Engineer: The target is a UPF0033 domain-containing protein from Leptotrichiaceae: MIKINCMGYNCPLPVIMLREKYPLIMSGKKILLVTDHNLAVQNIEYYCSLNNLEYKSEEVLKGVWEITVSK

The starting binder is a nanobody, numbered sequentially along its chain: QVQLVESGGGLVQAGGSLRLSCVVSGSISDNSIIGWYRQAPGKQRELVAAISSDGSFDYVDSVKGRFTISKDNAKKTVYLQMNSLKPEDTADYFCNLLDYVPGEPDVWGQGTQVTVSS

Predicted structure:
Amino acid sequence: MIKINCMGYNCPLPVIMLREKYPLIMSGKKILLVTDHNLAVQNIEYYCSLNNLEYKSEEVLKGVWEITVSK
Amino acid sequence: QVQLVESGGGLVQAGGSLRLSCVVSGSISDNSIIGWYRQAPGKQRELVAAISSDGSFDYVDSVKGRFTISKDNAKKTVYLQMNSLKPEDTADYFCNLLDYVPGEPDVWGQGTQVTVSS
């Protein structure tokens, strides 16, 4: 599982960082993205939906989200 | 079609400043993101900063506090103001149009060279 640490980053950086891993996702790798920005979660979910990627979002601590992404 | 043209690179002393411009020609969607990337010799291209159409922006940690990204919608131009430049900032700088739509390739400019001497 590949971890992307997006703590402290505003949009649009988290979705760009996920997008940069698209070739790895399509190769079968799973991504764990961590963010403290609620709007970044929404942007990532939208990106995943448009690209037919599987995702699961979970608030693991107050104000901290983990998003698992796979093909 | 959409074209991106970078300008504003050059040779500058450490501690100096440069402003890069990325002029966008053609039609772009309201969901577009303009990113600045850089590539030093022998290294992979890396993200520096990005700005979305709604004005949201951020920077990678290595340039935060020194670089400022902005846009002028009337001129279809995205700027990267680079202050307190370091020799480590020496690279070819590229702007890039990013789209969320599957299967669309990124649109890149030709690049503009920034050289920071010590």
């Amino acid at each position: 599982m590949i971890k992307i640490n997006c703590m402290g980053y505003n949009c649009p950086l988290p979705v760009i960082m996920l997008r940069e891993k698209y070739p790895l996702i399509m190769s079968g790798k799973k991504i764990l993205l961590v963010t403290d920005h609620n709007l970044a979660v929404q942007n990532i979910e939208y990106y995943c939906s448009l690209n037919n990627l599987e995702y699961k979002s979970e608030e693991v601590l107050k104000g901290v989200w983990e998003i698992t992404v796979s093909k | 079609q959409v074209q991106l043209v970078e300008s504003g690179g050059g040779l500058v002393q450490a501690g100096g400043s440069l402003r890069l411009s990325c002029v966008v020609s053609g039609s772009i969607s309201d969901n577009s993101i303009i990113g600045w990337y850089r590539q030093a010799p022998g290294k992979q291209r890396e993200l520096v900063a990005a700005i979305s159409s709604d004005g949201s922006f951020d920077y990678v940690d290595s340039v935060k506090g020194r670089f400022t990204i902005s846009k002028d919608n009337a001129k279809k131009t995205v700027y990267l103001q680079m202050n307190s430049l370091k020799p480590e900032d020496t690279a070819d700088y590229f702007c890039n149009l990013l789209d969320y739509v599957p299967g669309e390739p990124d649109v890149w400019g030709q690049g503009t060279q920034v050289t920071v001497s010590s």

Where do they meet?

Analyst: On the target's G8 to P12 loop and the helical surface beside it, which includes L13, V15, I16, R19, Y46 and Y47. The binder's CDR2 lies along the loop, while CDR3 reaches across the helices. Every structure and binding effect here is inferred by computation, not observed.

Engineer: Take the starting binder as the baseline. Which way does D58->L shift affinity?

Analyst: Downward; predicted affinity drops sharply. In CDR2, D58 rests against the target's Y9, N10 and L13 and hydrogen-bonds to the N10 backbone. Leucine's side chain cannot make that bond, which may be the cause, but this mutant's placement is too uncertain to read its contacts.

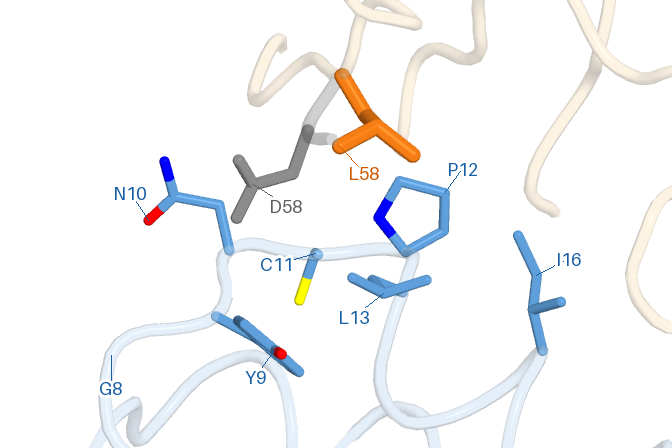
D58->L by target residues G8 to L13 and I16, with the old side chain gray, the new one orange and the target's residues blue. Throughout, dashed lines are the polar contacts of just the one model drawn; a bond that most other predictions lack is treated as absent in the text.

Engineer: Does F57->T improve recognition of the target?

Analyst: No, predicted recognition becomes far worse. The binder's F57 shares a backbone-to-backbone hydrogen bond with target C11, and with threonine no reliable binding arrangement emerges. Threonine has the same backbone groups, so that contact alone doesn't explain the loss.

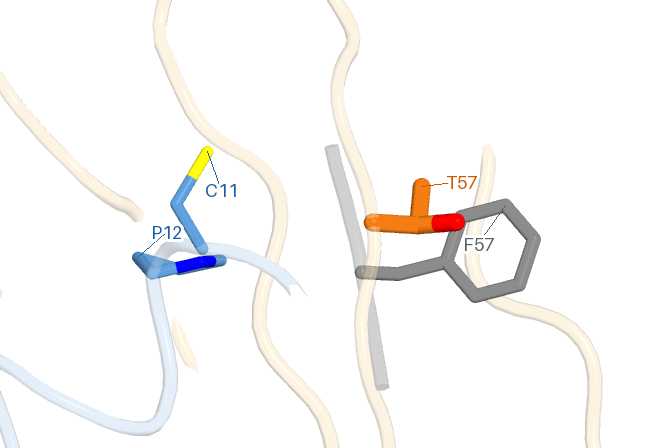
F57->T beside target C11 and P12.

Engineer: Say we put in F57->Y instead. Gain, loss, or no real change?

Analyst: No real change is predicted. Tyrosine keeps the C11 bond and adds one from its backbone to target N10, without evident benefit. The baseline keeps phenylalanine.

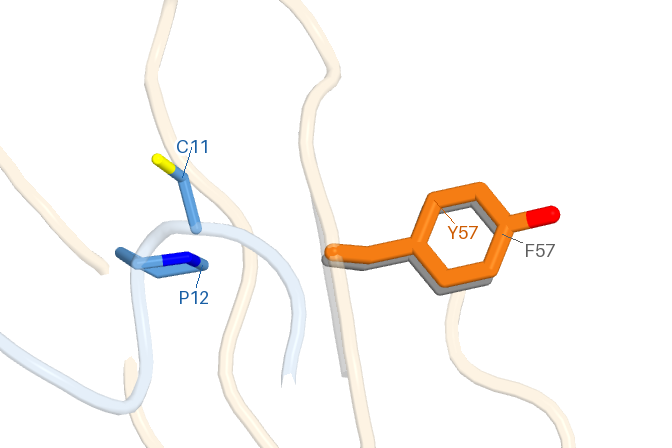
F57->Y beside target C11 and P12.

Engineer: If we swap in G103->P, does the binder hold on any differently?

Analyst: Yes, it is predicted to hold on better. Neither residue makes lasting contact with the target from this CDR3 position. Glycine is flexible and proline restricts the backbone, so the replacement may steady the loop in a shape suited to binding. This mutant becomes the baseline.

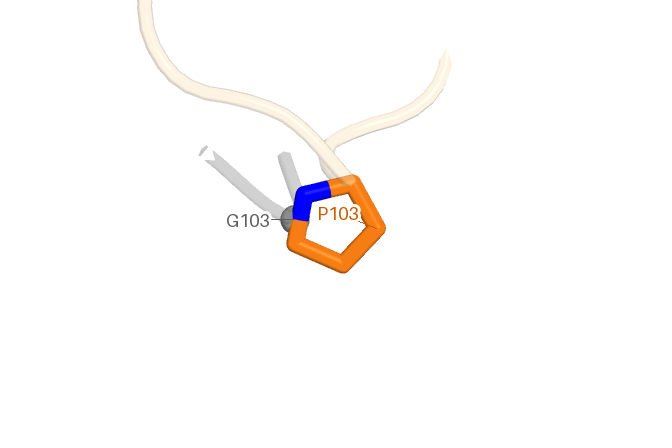
G103->P, with no target residue close enough to draw.

Engineer: What is your best estimate for D30->R: does it strengthen, weaken or preserve binding?

Analyst: It preserves it, by this estimate. Neither side chain at this CDR1 position engages the target consistently, which probably explains why reversing the charge matters so little. D30 stays.

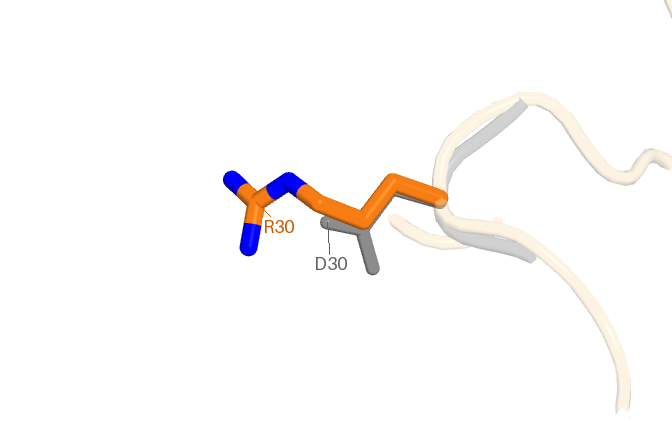
D30->R, with no target residue near enough to show.

Engineer: Tag L98->W as better, worse or a tie.

Analyst: Better, as modelled. In CDR3, L98 sits against target I16 and R19. Tryptophan keeps both and also reaches V15 and Y47, so its broad ring plausibly covers this largely nonpolar patch more fully.

Its neighbors adjust. The binder's Y100 gains contact with target N43 but loses L50 and its backbone bond to N51, and the binder's D99 loses its backbone bond to target R19. Even so, W98 joins P103 in the baseline.

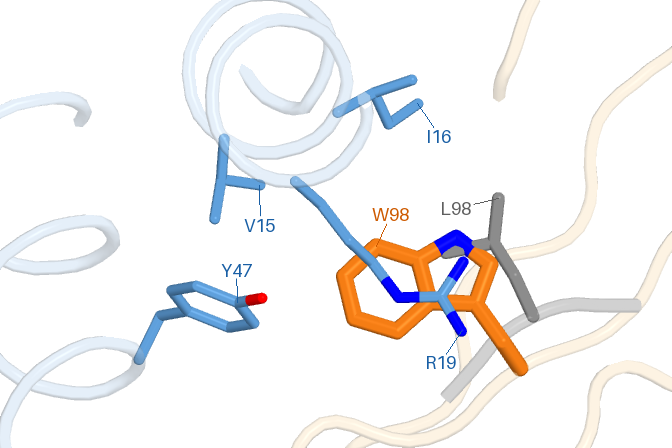
L98->W among target V15, I16, R19 and Y47.

Engineer: In which direction does D106->T move affinity?

Analyst: Downward; affinity likely drops. D106 in CDR3 forms a salt bridge with target R19, whereas threonine offers only an uncharged hydrogen bond. Elsewhere, the binder's Y100 regains its bond to target N51, and framework D61 loses one to target Y9. The missing charge pairing is the likeliest cause, and D106 stays.

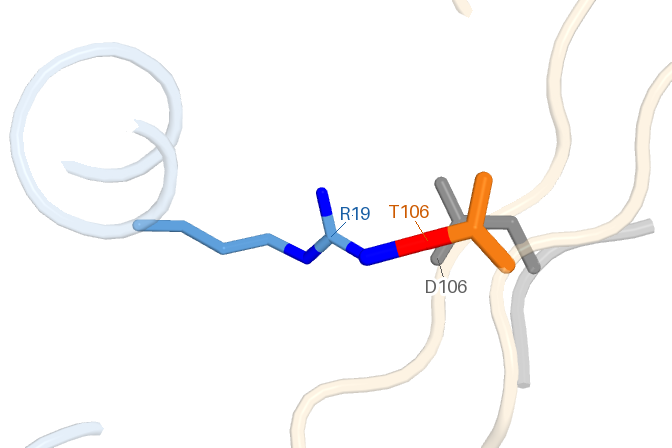
D106->T next to target R19.

Engineer: Do S56->N, V101->R and E104->L together improve recognition?

Analyst: Yes, predicted recognition improves. In CDR2, asparagine lies against target C11 as serine does. In CDR3, arginine only grazes target L50, like valine, and leucine gives up glutamate's faint contact with target R19. The binder's Y100 also recovers its backbone bond to target N51.

That bond could help, as could the shift toward positive charge, but no single replacement can be credited. All three enter the baseline.

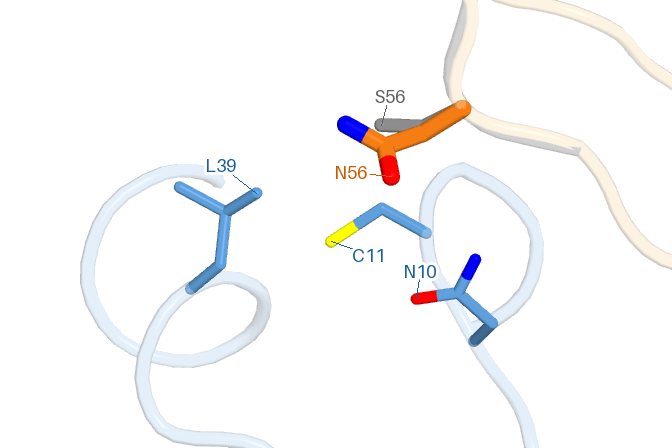
S56->N near target N10, C11 and L39.

Engineer: Suppose we introduce W98->H. Gain, loss, or much the same?

Analyst: A large predicted loss. Histidine still meets target I16 and R19 but no longer reaches V15 or Y47. Leucine contacts the same pair as histidine and also trails tryptophan, suggesting that this patch rewards a large hydrophobic surface, which the smaller, more polar ring cannot supply. W98 stays.

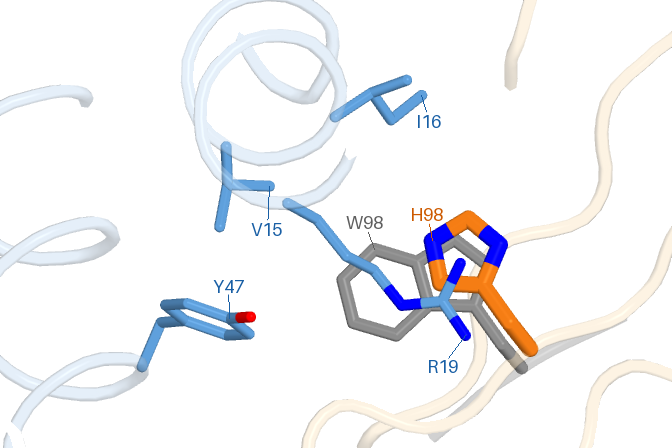
W98->H among target V15, I16, R19 and Y47.

Engineer: On the present baseline, does F57->Y change the binder's hold?

Analyst: Not really; the predicted hold is about the same. F57 now makes backbone bonds to both target N10 and C11, and tyrosine keeps them. The added hydroxyl finds no partner on the target, and phenylalanine remains.

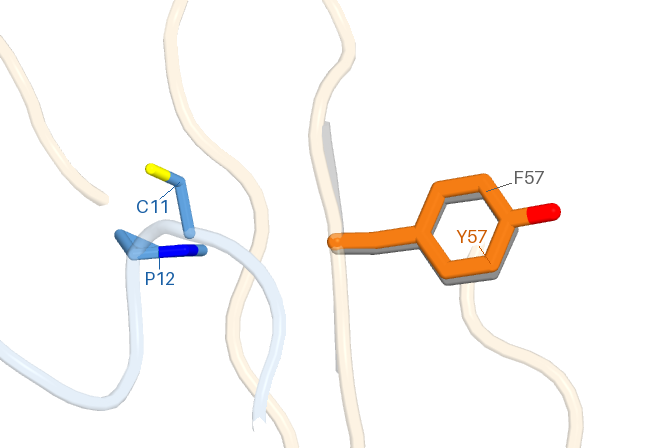
F57->Y on the updated baseline, beside target C11 and P12.

Engineer: Would you expect N31->K to strengthen, weaken or preserve binding?

Analyst: I'd expect it to preserve binding. N31 in CDR1 both leans on target Y46 and hydrogen-bonds to it. Lysine loses the bond but still lies against Y46, so the bond appears dispensable. The baseline keeps N31.

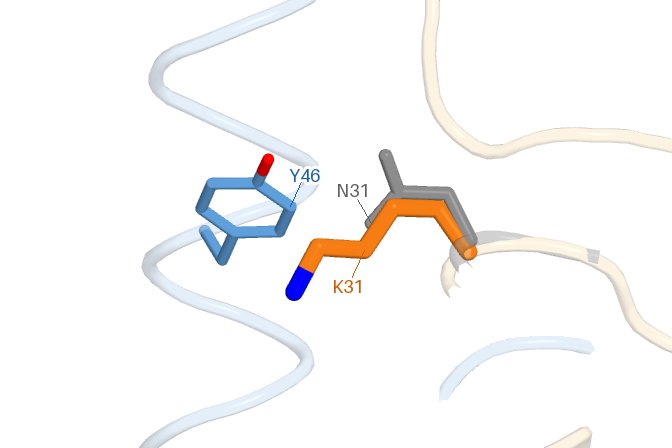
N31->K next to target Y46.

Engineer: Better, worse or a tie for I33->A?

Analyst: Worse, by prediction. I33 in CDR1 nestles against target P12 and I16, while alanine only brushes P12. The binder's W98 also loses contact with target Y47, although Y100 gains a hydrogen bond to target N43. Isoleucine's bulk probably fills a nonpolar gap and may help position the tryptophan, and it stays.

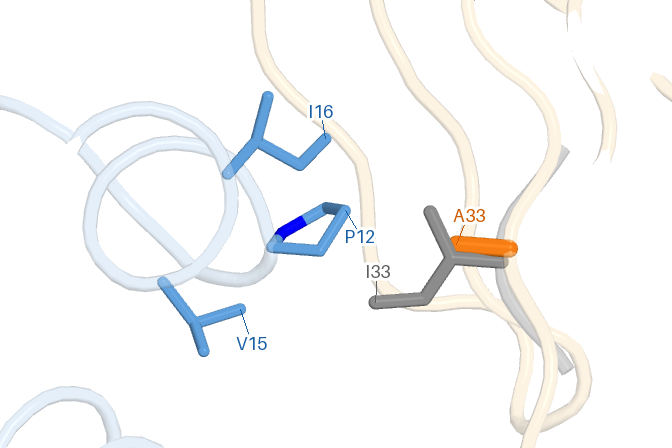
I33->A near target P12, V15 and I16.

Engineer: Which way does F57->L push affinity?

Analyst: Neither way; affinity is likely about unchanged. Leucine preserves the backbone bonds to target N10 and C11, so an aromatic ring seems unnecessary here. The baseline is unchanged.

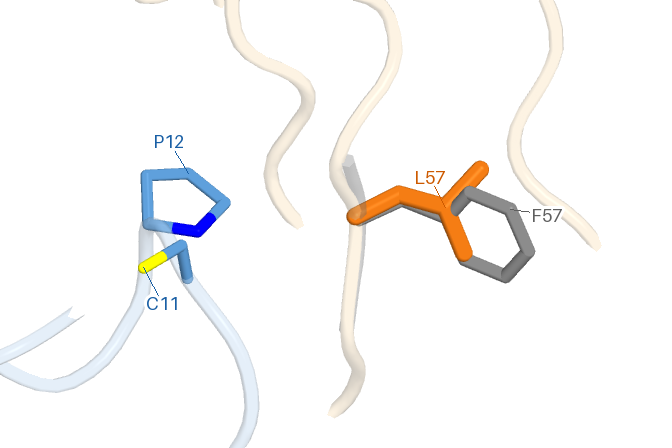
F57->L beside target C11 and P12.

Engineer: Does F57->S give better recognition?

Analyst: No; predicted recognition is essentially unaffected, and F57 stays. Serine keeps the bond to target C11 and loses the one to N10. With tyrosine, leucine and serine all tolerated, the backbone seems to do the work.

Threonine remains the exception. Its branching close to the backbone might disturb the local shape, but that mutant comes from the starting binder, so the different background could also matter.

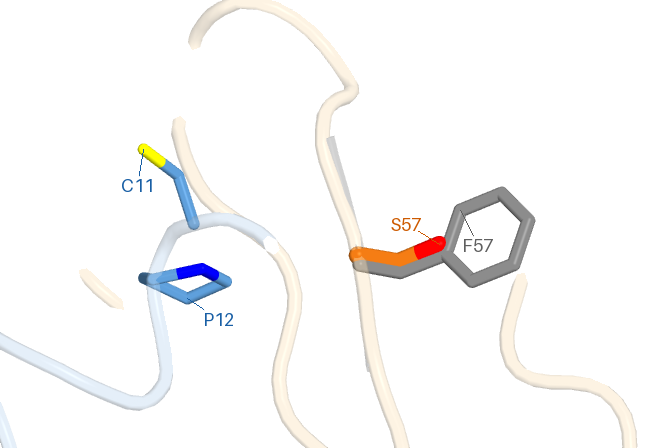
F57->S beside target C11 and P12.

Engineer: Say we make Y59->V. Is that a gain, a loss, or no real change?

Analyst: No real change in computed binding. Either residue at this CDR2 position only skims target Y9 and L13, so there is probably little to lose. The binder's D61 picks up a backbone bond to target Y9 without a clear payoff, and Y59 stays.

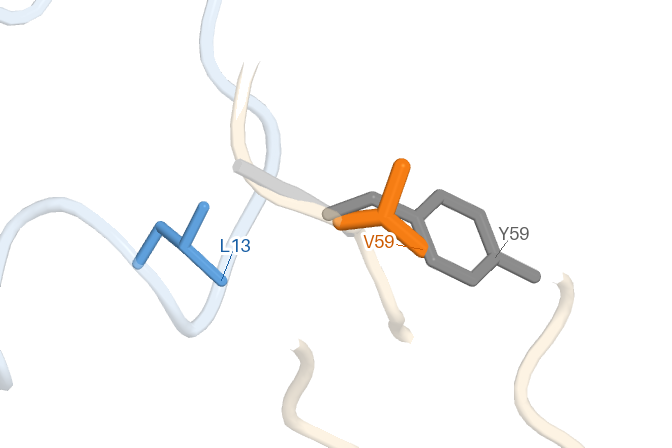
Y59->V near target L13.

Engineer: With D58->N swapped in, does the binder hold on differently?

Analyst: Yes, its predicted hold is far weaker. Asparagine still hydrogen-bonds to the target's N10 backbone and touches L13, but no longer fits snugly against N10. The binder's A50 and S52 lose contact with target P12, and F57 loses its bond to N10, though Y100 gains contact with target L50.

So a hydrogen bond alone seems insufficient. Since leucine and asparagine both fare badly, I infer that the charged carboxylate helps seat CDR2 on the target loop. D58 stays.

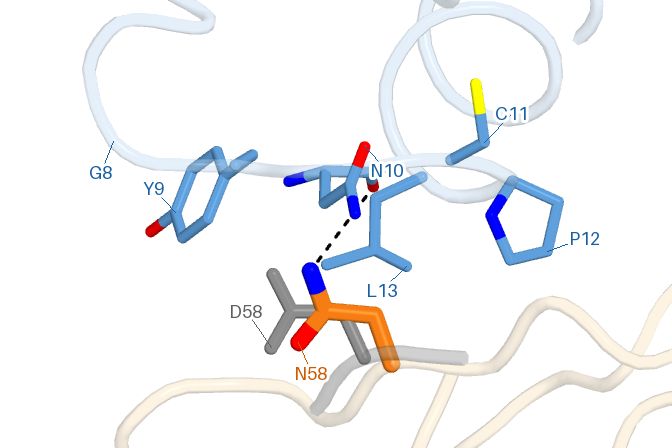
D58->N by target residues G8 to L13.

Engineer: Which design comes out best overall?

Analyst: The one carrying S56->N, L98->W, V101->R, G103->P and E104->L. It is predicted to bind far better than the starting nanobody, with a confidently modelled interface: QVQLVESGGGLVQAGGSLRLSCVVSGSISDNSIIGWYRQAPGKQRELVAAISSDGNFDYVDSVKGRFTISKDNAKKTVYLQMNSLKPEDTADYFCNLWDYRPPLPDVWGQGTQVTVSS

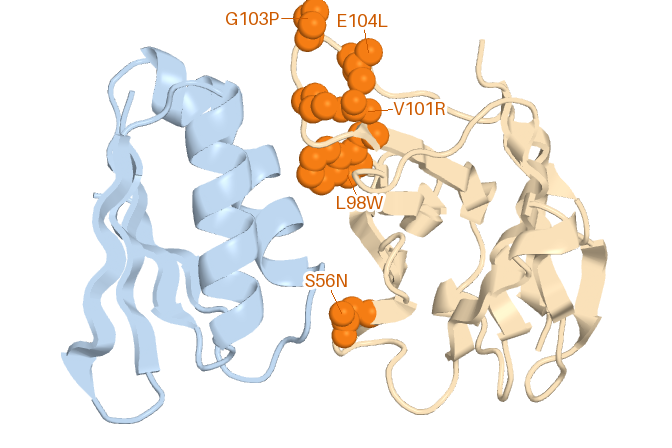
The whole final complex, with the target pale blue, the binder pale orange and the side chains that differ from the start as orange spheres.

Engineer: What does this target want from a binder?

Analyst: Along the target loop, the predictions favor aspartate at binder position 58 against the N10 backbone, with position 57 pairing its own backbone with C11. On the nonpolar surface, they favor a bulky hydrophobic residue at 33 against target P12 and I16, and tryptophan at 98 spanning target V15, I16, R19 and Y47. An acidic residue at 106 suits target R19.

Just off the interface, they favor proline at 103, and N56, R101 and L104 are supported only as a set. The binder's Y100 contacts the target extensively, but no mutant probes its importance. Positions 30, 31 and 59 look forgiving, as 57 mostly does.

The predictions argue against removing the charge at 58 or 106, shrinking the side chain at 33 or 98, and placing threonine at 57.